Designing a nanobody against a DUF4479 domain-containing protein from Bacillales

Target sequence: MYVFYNNKGIGDVLLIPLKSIDHAKFTYETYNDVVKIIDNETKEVIGYNLFQASSYFSTLENGKLKLDEQLLEELQGIFKKNDVEGTLDIDLSPKFIVGHVIDIAPHENADKLRVCQVDVGTEKLQIVCGAPNVDKDQKVVVAKIGAIMPSGLEIKPSNLRGVDSFGMICSQKELGLPNAPKEKGIYVLPQDTKTGKEFAV

Starting nanobody, numbered sequentially rather than by an antibody scheme: QVQLQESGGGLVQSGGSLRLSCAASRNNLALIWMGWYRQAPGNQRELVASIWIAGITSYVDSVKGRFTISRDIAENTVYLQMNSLNPEDTAVYYCKGDFVGRVGLYEYWGKGTQVTVSS

This is the structural model for those sequences.
Amino acid sequence: MYVFYNNKGIGDVLLIPLKSIDHAKFTYETYNDVVKIIDNETKEVIGYNLFQASSYFSTLENGKLKLDEQLLEELQGIFKKNDVEGTLDIDLSPKFIVGHVIDIAPHENADKLRVCQVDVGTEKLQIVCGAPNVDKDQKVVVAKIGAIMPSGLEIKPSNLRGVDSFGMICSQKELGLPNAPKEKGIYVLPQDTKTGKEFAV
Amino acid sequence: QVQLQESGGGLVQSGGSLRLSCAASRNNLALIWMGWYRQAPGNQRELVASIWIAGITSYVDSVKGRFTISRDIAENTVYLQMNSLNPEDTAVYYCKGDFVGRVGLYEYWGKGTQVTVSS
Repeated sequence: MYVFYNNKGIGDVLLIPLKSIDHAKFTYETYNDVVKIIDNETKEVIGYNLFQASSYFSTLENGKLKLDEQLLEELQGIFKKNDVEGTLDIDLSPKFIVGHVIDIAPHENADKLRVCQVDVGTEKLQIVCGAPNVDKDQKVVVAKIGAIMPSGLEIKPSNLRGVDSFGMICSQKELGLPNAPKEKGIYVLPQDTKTGKEFAV
Repeated sequence: QVQLQESGGGLVQSGGSLRLSCAASRNNLALIWMGWYRQAPGNQRELVASIWIAGITSYVDSVKGRFTISRDIAENTVYLQMNSLNPEDTAVYYCKGDFVGRVGLYEYWGKGTQVTVSS
């Protein structure tokens, strides 16, 4: 997630888009230097503008700035100083994670499916996988619920012939990696890859 | 007052391409939504493509796959790349920007640029 600054082209305003919209029906609420932007149809907060942004940051480069945990903490402090209600409860957690296949079993109702238990560091996920090369103890790339694949596919909870699946074990092709194998199969990572680490897509 | 300046219109043969630009003057307003509209003679002005500041784009069905809207935040400019043009694309093209100041919502329109596609 990114925030945007262009003092030369726009002005001394930090642009903080939080949610995607597909229409131009919005309203606003002003809190000193902070303007809250609200989807007029859903009443959800879709973003903020921070005016006089250079007064809040010792350095502020023009361009696209990653919204990380440190910047989020700084913004929460700035919002409190400007009497903005609530906290910026933004899920910055990565959606593509290194997983460890800790258990694998045949699917009772489908010969080519396997039911995997995958450790992603913070939790264990049941994932149904149809790849021919999935095996116990592999390090893999997991797309968690809410991930958007390079194809545009959103990963949702699913039920595959009576068995629930709460993620996807990805192939190199599905991750959009260069030189992906033509053969069907998941991407198997080196054994020393740290479980729970973000996989950059 | 924001000034929106369109450029890139003109005459092109069917199957050809044009790139429209819409530059916004510096204004201390936050641009949140920009759209390209077109108006053929005798018709109402219609939205063709739009872009939200987060980069989400939207297109009317008749231009999907042929037109691409994009934004250069550094230049405060929005573009419309128009490929595979046909005579039905002939119109005056307008940019519109929706801006949020510290107080107030502001809507500004460009003056338009003519696009003519010959058969």

All structures and changes in binding described here are computed predictions, not measurements.

1. What does R102N+G104V do to the starting design? The variant underperforms it in silico by a wide margin. In the starting binder's CDR3, Arg102 forms a salt bridge with target Asp33 and lies against target Phe51, while the Gly104 backbone hydrogen-bonds to target Tyr28. The variant cannot be placed reliably on the target. Losing the charge or crowding the glycine site could each be responsible, and the starting design remains the current lead.

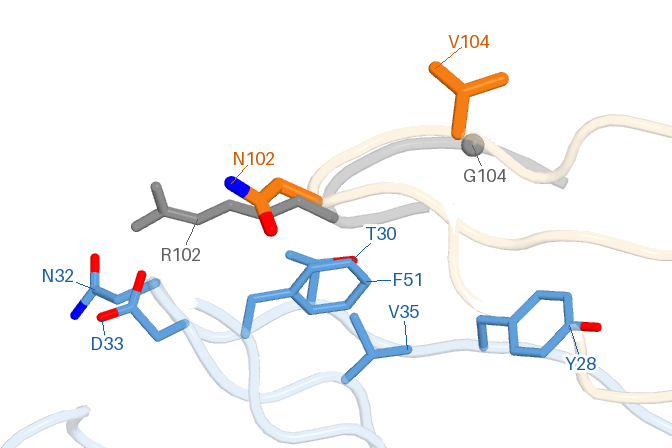
R102N+G104V near target Tyr28, Asp33 and Phe51, with old side chains in gray, new ones in orange and target residues in blue. In every panel, a dashed line is a polar contact in that particular model; only those that persist from model to model count as bonds in the text.

2. How does N27D+A30S+L105S fare? It underperforms the current lead in silico. Binder Ser30 gains a hydrogen bond to target Asn49, but Asp27 lacks the backbone bond that Asn27 makes with target Ile10. Binder Leu105 covers both Phe26 and Tyr28 of the target, whereas serine reaches only Tyr28. A small polar group is probably a poor partner for these rings.

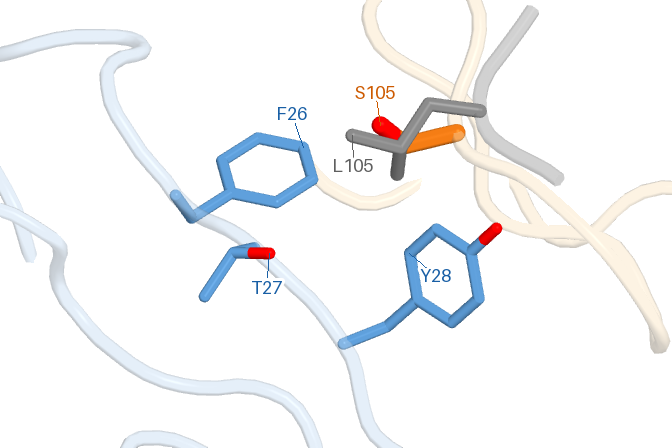
L105S beside target Phe26, Thr27 and Tyr28.

3. What happens when CDR3 takes D98I+V100W+R102K+V103Y? In silico, the variant underperforms. The nanobody adopts a different pose: its residue 100 leaves target Phe26 and Tyr28 for a patch including Pro17 and Ile46, and its Lys102 lies by target Ser20 and Gly152, without the salt bridge to Asp33. The new contacts apparently do not repay the loss of the original arrangement.

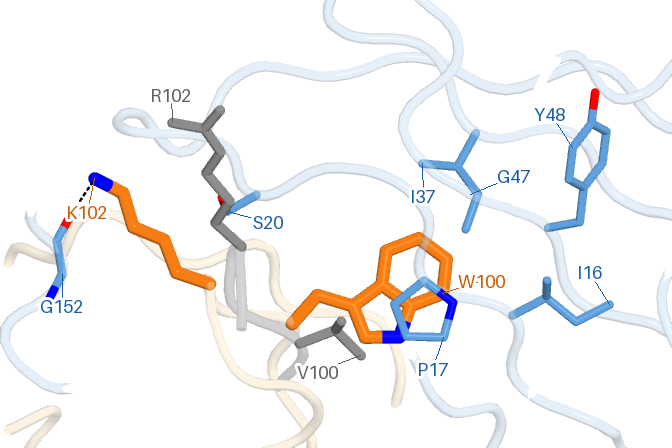
V100W+R102K, with the old binder laid onto the new pose, near target Pro17, Ser20, Ile37 and Gly152.

4. Does A54I+G104E help or hurt? This pair underperforms severely in silico. In the current lead, Ala54 rests on target Pro17 and Gly104 bonds to target Tyr28, but the variant has no dependable pose to inspect. Both mutations add bulk where space may be short, and the replacement of binder Gly104, shared with variant 1, is a plausible cause.

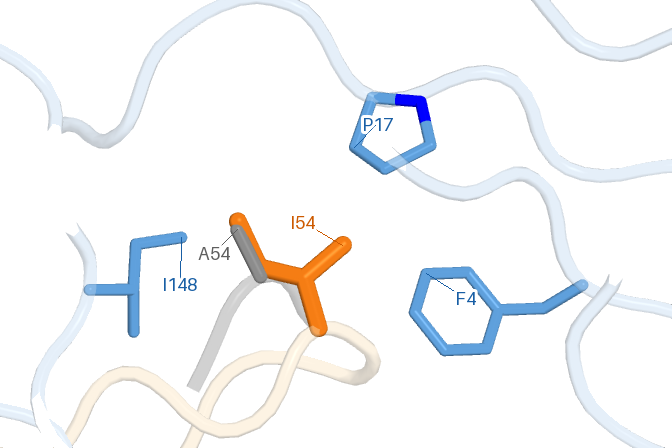
A54I with target Phe4, Pro17 and Ile148.

5. Where does I53G+D98I land? It comes out about level in silico, so the current lead stays. Binder Gly53 gives up most of isoleucine's contact with target Leu15 and Pro17, and CDR1 loses hydrogen bonds to target Asn7 and Ile10. Meanwhile, binder Ile98 reaches target Ala24 as well as Phe26, and binder Trp33 and Trp52 gain nonpolar contacts. The gains and losses may cancel.

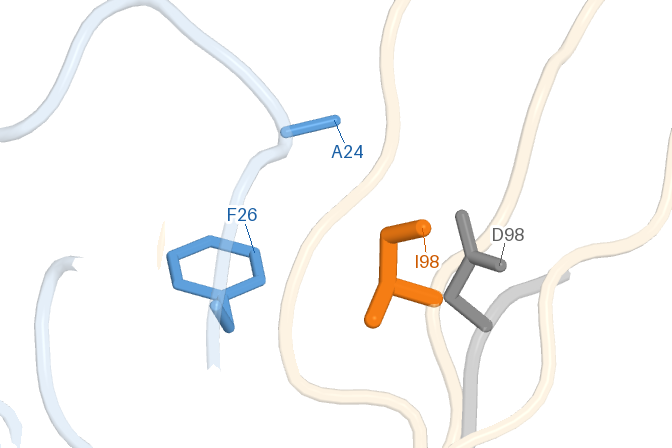
D98I next to target Ala24 and Phe26.

6. What comes of the conservative pair R26K+I53V? It neither outperforms nor underperforms in silico, and is not kept. Binder Lys26 still bonds to the backbone of target Asn7, though arginine's additional bond to that residue goes. Binder Val53 meets target Leu15 and Pro17 as isoleucine does. Similar side chains seem to do much the same work here.

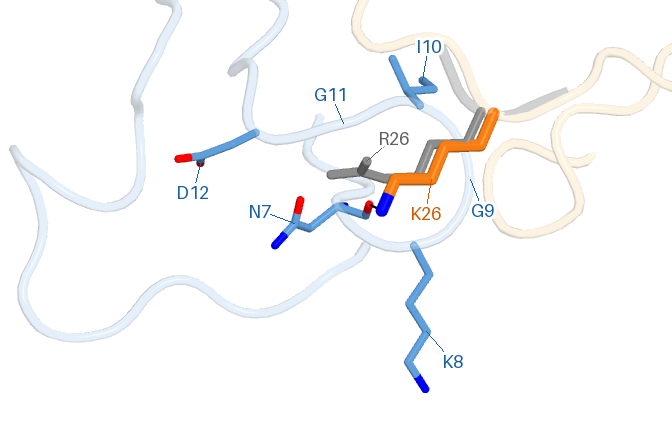
R26K along the target loop from Asn7 to Asp12.

7. And what of R26K+V100F+G101N? The variant underperforms heavily in silico, and no trustworthy pose emerges. R26K is tolerated in variant 6, which points toward the CDR3 mutations. In the current lead, Val100 sits against target Phe26 and Tyr28, and Gly101 skims target Val35 and Phe51. Larger residues may not fit there, or the loop may need more flexibility.

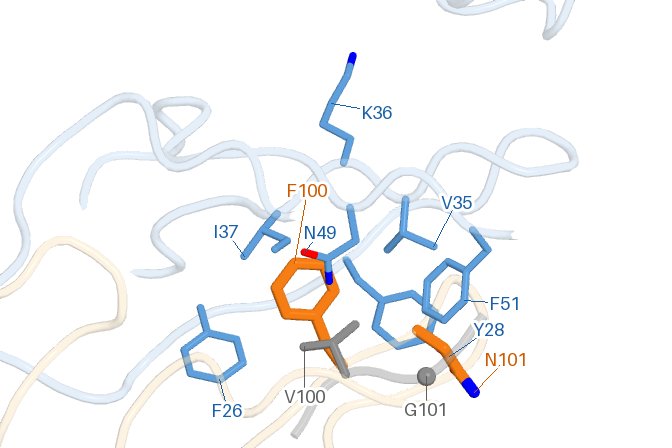
V100F+G101N, with the variant laid onto the earlier design's pose, among target Phe26, Tyr28, Val35 and Phe51.

8. How does R26S+I32Q+A54F+R102M compare? In silico it roughly matches the current lead, which is retained. Binder Met102 loses the salt bridge but keeps the backbone bond to target Thr30 and the contact with Phe51. Binder Gln32 preserves isoleucine's contacts, Ser26 bonds to the target backbone at Gly9 and Ile10 instead of Asn7, and Phe54 adds target Phe4. The salt bridge thus looks dispensable, at least alongside these mutations.

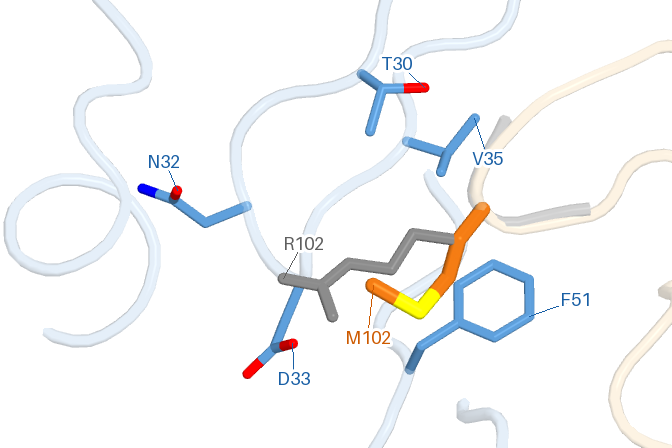
R102M near target Thr30, Asp33 and Phe51.

9. What follows from I56Q+T57A in CDR2? This variant outperforms in silico and becomes the current lead. Where binder Ile56 touches only target Ser20, the longer glutamine also reaches Ile148 and Glu154. Binder Thr57 has no stable partner, but Ala57 makes a backbone-to-backbone hydrogen bond with target Gly152. Engaging this further stretch of the target probably explains the gain, though neither mutation is tested alone.

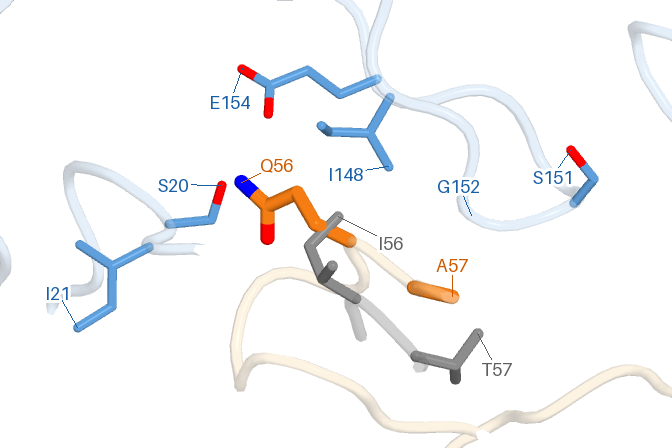
I56Q+T57A with target Ser20, Ile148, Gly152 and Glu154.

10. What does R26V+G104D do on this new background? It underperforms sharply in silico. Binder Arg26 lies along the target loop from Asn7 to Gly11, whereas valine only grazes Gly9, and neighboring CDR1 hydrogen bonds disappear. Binder Asp104 keeps the backbone bond to target Tyr28, so any cost of replacing the glycine would lie elsewhere, perhaps in loop strain.

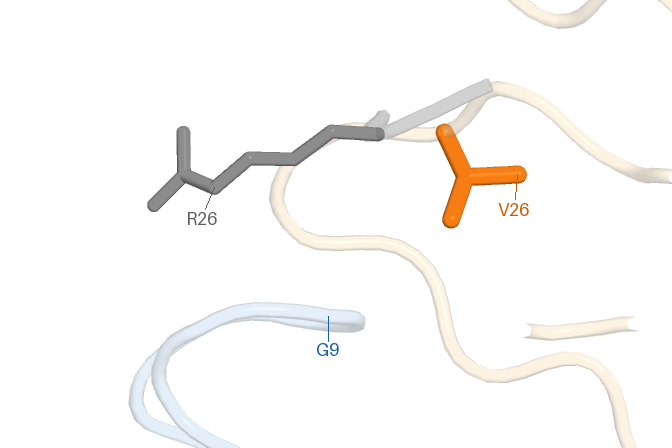
R26V near target Gly9, with the old binder laid onto the new pose.

11. Which way does Y59D+D98S+R102K go? It underperforms the current lead in silico. Binder Lys102 keeps the salt bridge to target Asp33 but drops arginine's hydrogen bonds to Asn32. Binder Ser98 still touches target Phe26, while Asp59 loses tyrosine's faint contact with target Ser151. Packing against target Gly152 and Ile37 also thins, so several small losses may be adding up.

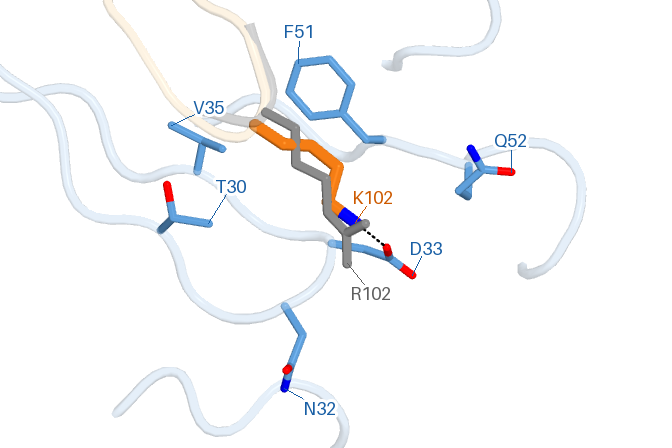
R102K beside target Thr30, Asn32, Asp33 and Phe51.

12. What is the effect of L29S+G55Q+V100I? The result is a near tie in silico, and the mutations are not carried forward. Binder Gln55 gains packing with target Phe4 and Ile148, while Ile100 keeps target Ile37 but trades Phe26 and Tyr28 for Val35. Binder residue 29 stays marginal. With binder Gln56 also losing target Glu154, contact seems mostly to be redistributed.

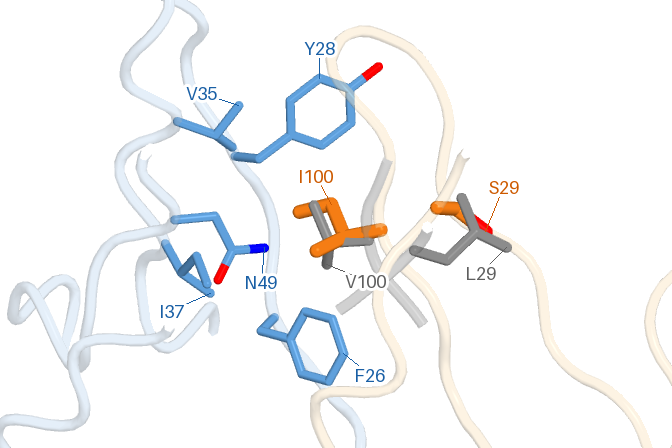
V100I+L29S, with target Phe26, Tyr28, Val35 and Ile37.

13. How does the nanobody respond to R26L+W52F+I53V+G104L? In silico it underperforms by a long way. In the current lead, Trp52 sits among target Ile21, Phe26 and Ile46, and Arg26 and Gly104 both make hydrogen bonds to the target. The variant's placement is too uncertain to show what replaces these. Losing binder Gly104 is again suspect, although the other mutations cannot be cleared.

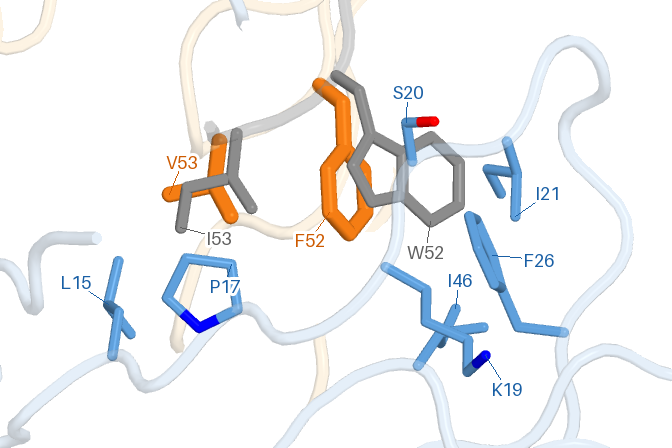
W52F+I53V among target Pro17, Ile21, Phe26 and Ile46.

14. What about R26N+R102I+G104A? This variant also underperforms greatly in silico. Binder Asn26 loses the bonds to target Asn7, and Ile102 loses those to Asn32 and Asp33. Binder Ala104 scarcely meets target Tyr28, which now bonds to the backbone of binder Val103. Since variant 8 tolerates similar losses at positions 26 and 102, even an added methyl group at 104 may be costly.

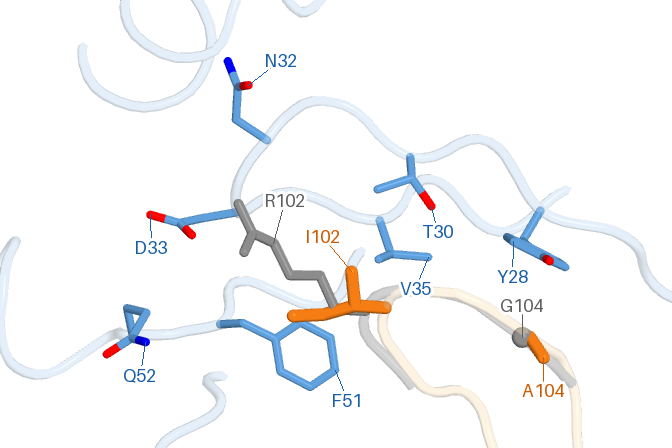
R102I+G104A near target Tyr28, Thr30, Asp33 and Phe51.

15. Where does G101Q+R102E+V103I leave the design? It underperforms in silico. The pose changes, with binder Glu102 beside target Lys95 and Phe96, Ile103 against target Leu175 and Val201, and Gln101 bonded to target Ser20. In the old pose, glutamate would face the likewise negative target Asp33, so repulsion may help drive CDR3 away.

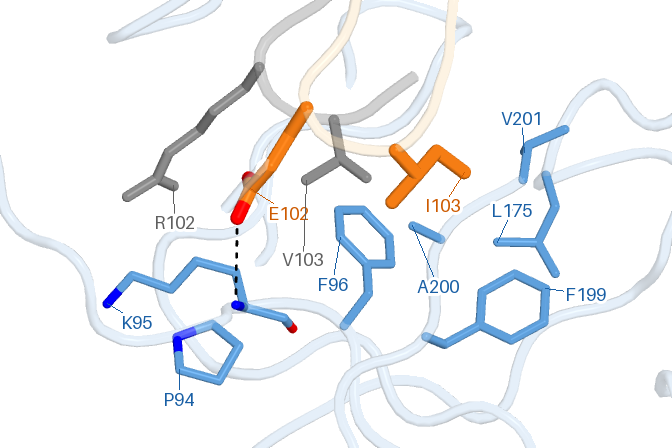
R102E+V103I, with the old binder laid onto the new pose, near target Lys95, Phe96, Leu175 and Val201.

16. How does G55V+Q56F+D98I do? It outperforms in silico and takes over as the current lead. Binder Val55 settles against target Phe4 and Ile148, where glycine offers little. Binder Phe56 keeps glutamine's partners and adds target Pro17, Leu18 and Lys19, while Ile98 puts a nonpolar group in place of a charge beside target Phe26. The pose shifts, and CDR1 exchanges Arg26's bonds for backbone bonds to target Lys8 and Gly9. Broader hydrophobic packing is a likely reason for the gain, with the credit belonging to the set.

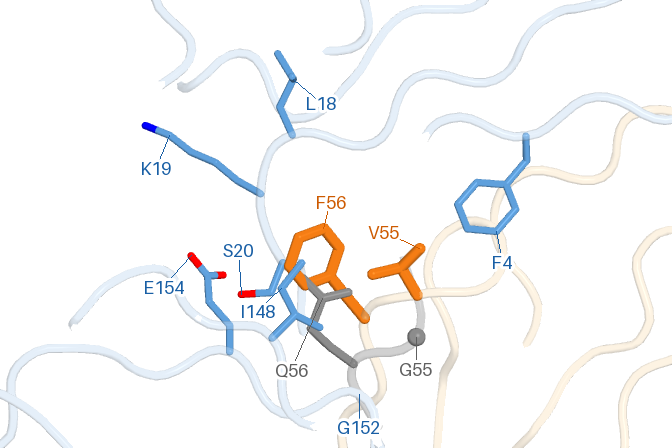
Q56F+G55V with target Phe4, Leu18, Lys19, Ser20 and Ile148.

17. What does A30V+W52F+I53S+G101S bring? The variant outperforms the current lead in silico and replaces it. Binder Val30 leaves target Ile10 for the nonpolar Val13 and Phe51. Binder Phe52 loses tryptophan's hydrogen bond but keeps its hydrophobic partners and adds target Pro17. Binder Ser53 retains only Pro17, and Ser101 stays peripheral. CDR1 sheds backbone bonds, while binder Tyr59 engages target Ser151 and Leu153. A better seating of CDR2 may contribute, but no single mutation is isolated.

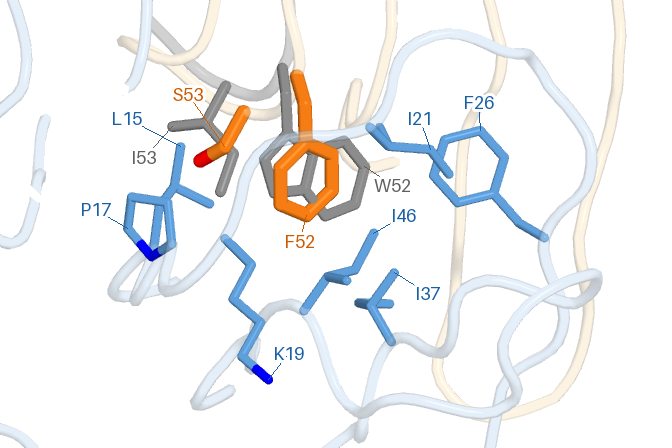
W52F+I53S among target Pro17, Ile21, Phe26, Ile37 and Ile46.

Variant 17 is the best design overall and far outperforms the start in silico. Relative to the starting nanobody, it carries A30V+W52F+I53S+G55V+I56F+T57A+D98I+G101S.

Final sequence: QVQLQESGGGLVQSGGSLRLSCAASRNNLVLIWMGWYRQAPGNQRELVASIFSAVFASYVDSVKGRFTISRDIAENTVYLQMNSLNPEDTAVYYCKGIFVSRVGLYEYWGKGTQVTVSS

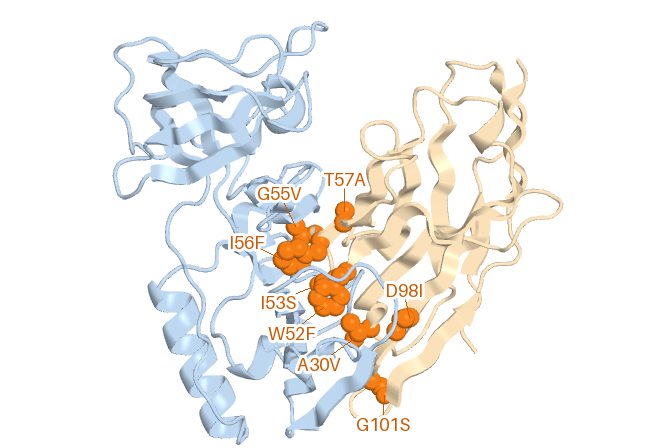
The whole final complex, with the target in pale blue, the binder in pale orange and side chains that differ from the start as orange spheres.

What, then, does this target want from a binder? The predictions favor nonpolar cover for target Phe26 and Ile37, supplied by binder Ile32, Trp33, Phe52, Ile98, Val100 and Leu105, with binder Val30 against target Val13 and Phe51. They also favor a CDR2 that spans from target Phe4 and Pro17 to the stretch between Ile148 and Glu154. In the best design this takes aromatic rings at binder positions 52 and 56, a small hydrophobic residue at 55, and hydrogen bonds from Ala57 and Tyr59 to the target backbone. Binder positions 26 and 53 appear more forgiving.

In CDR3, the predictions favor glycine at 104 beside target Tyr28, a medium aliphatic residue at 100, and a long side chain at 102 that lies on target Phe51, with arginine also pairing with target Asp33. They disfavor aromatic bulk at binder position 100, a negative charge at 102 and serine at 105, although each is inferred from mutations made in groups. The most consistent warning concerns binder Gly104: every variant that replaces it has far worse predicted binding.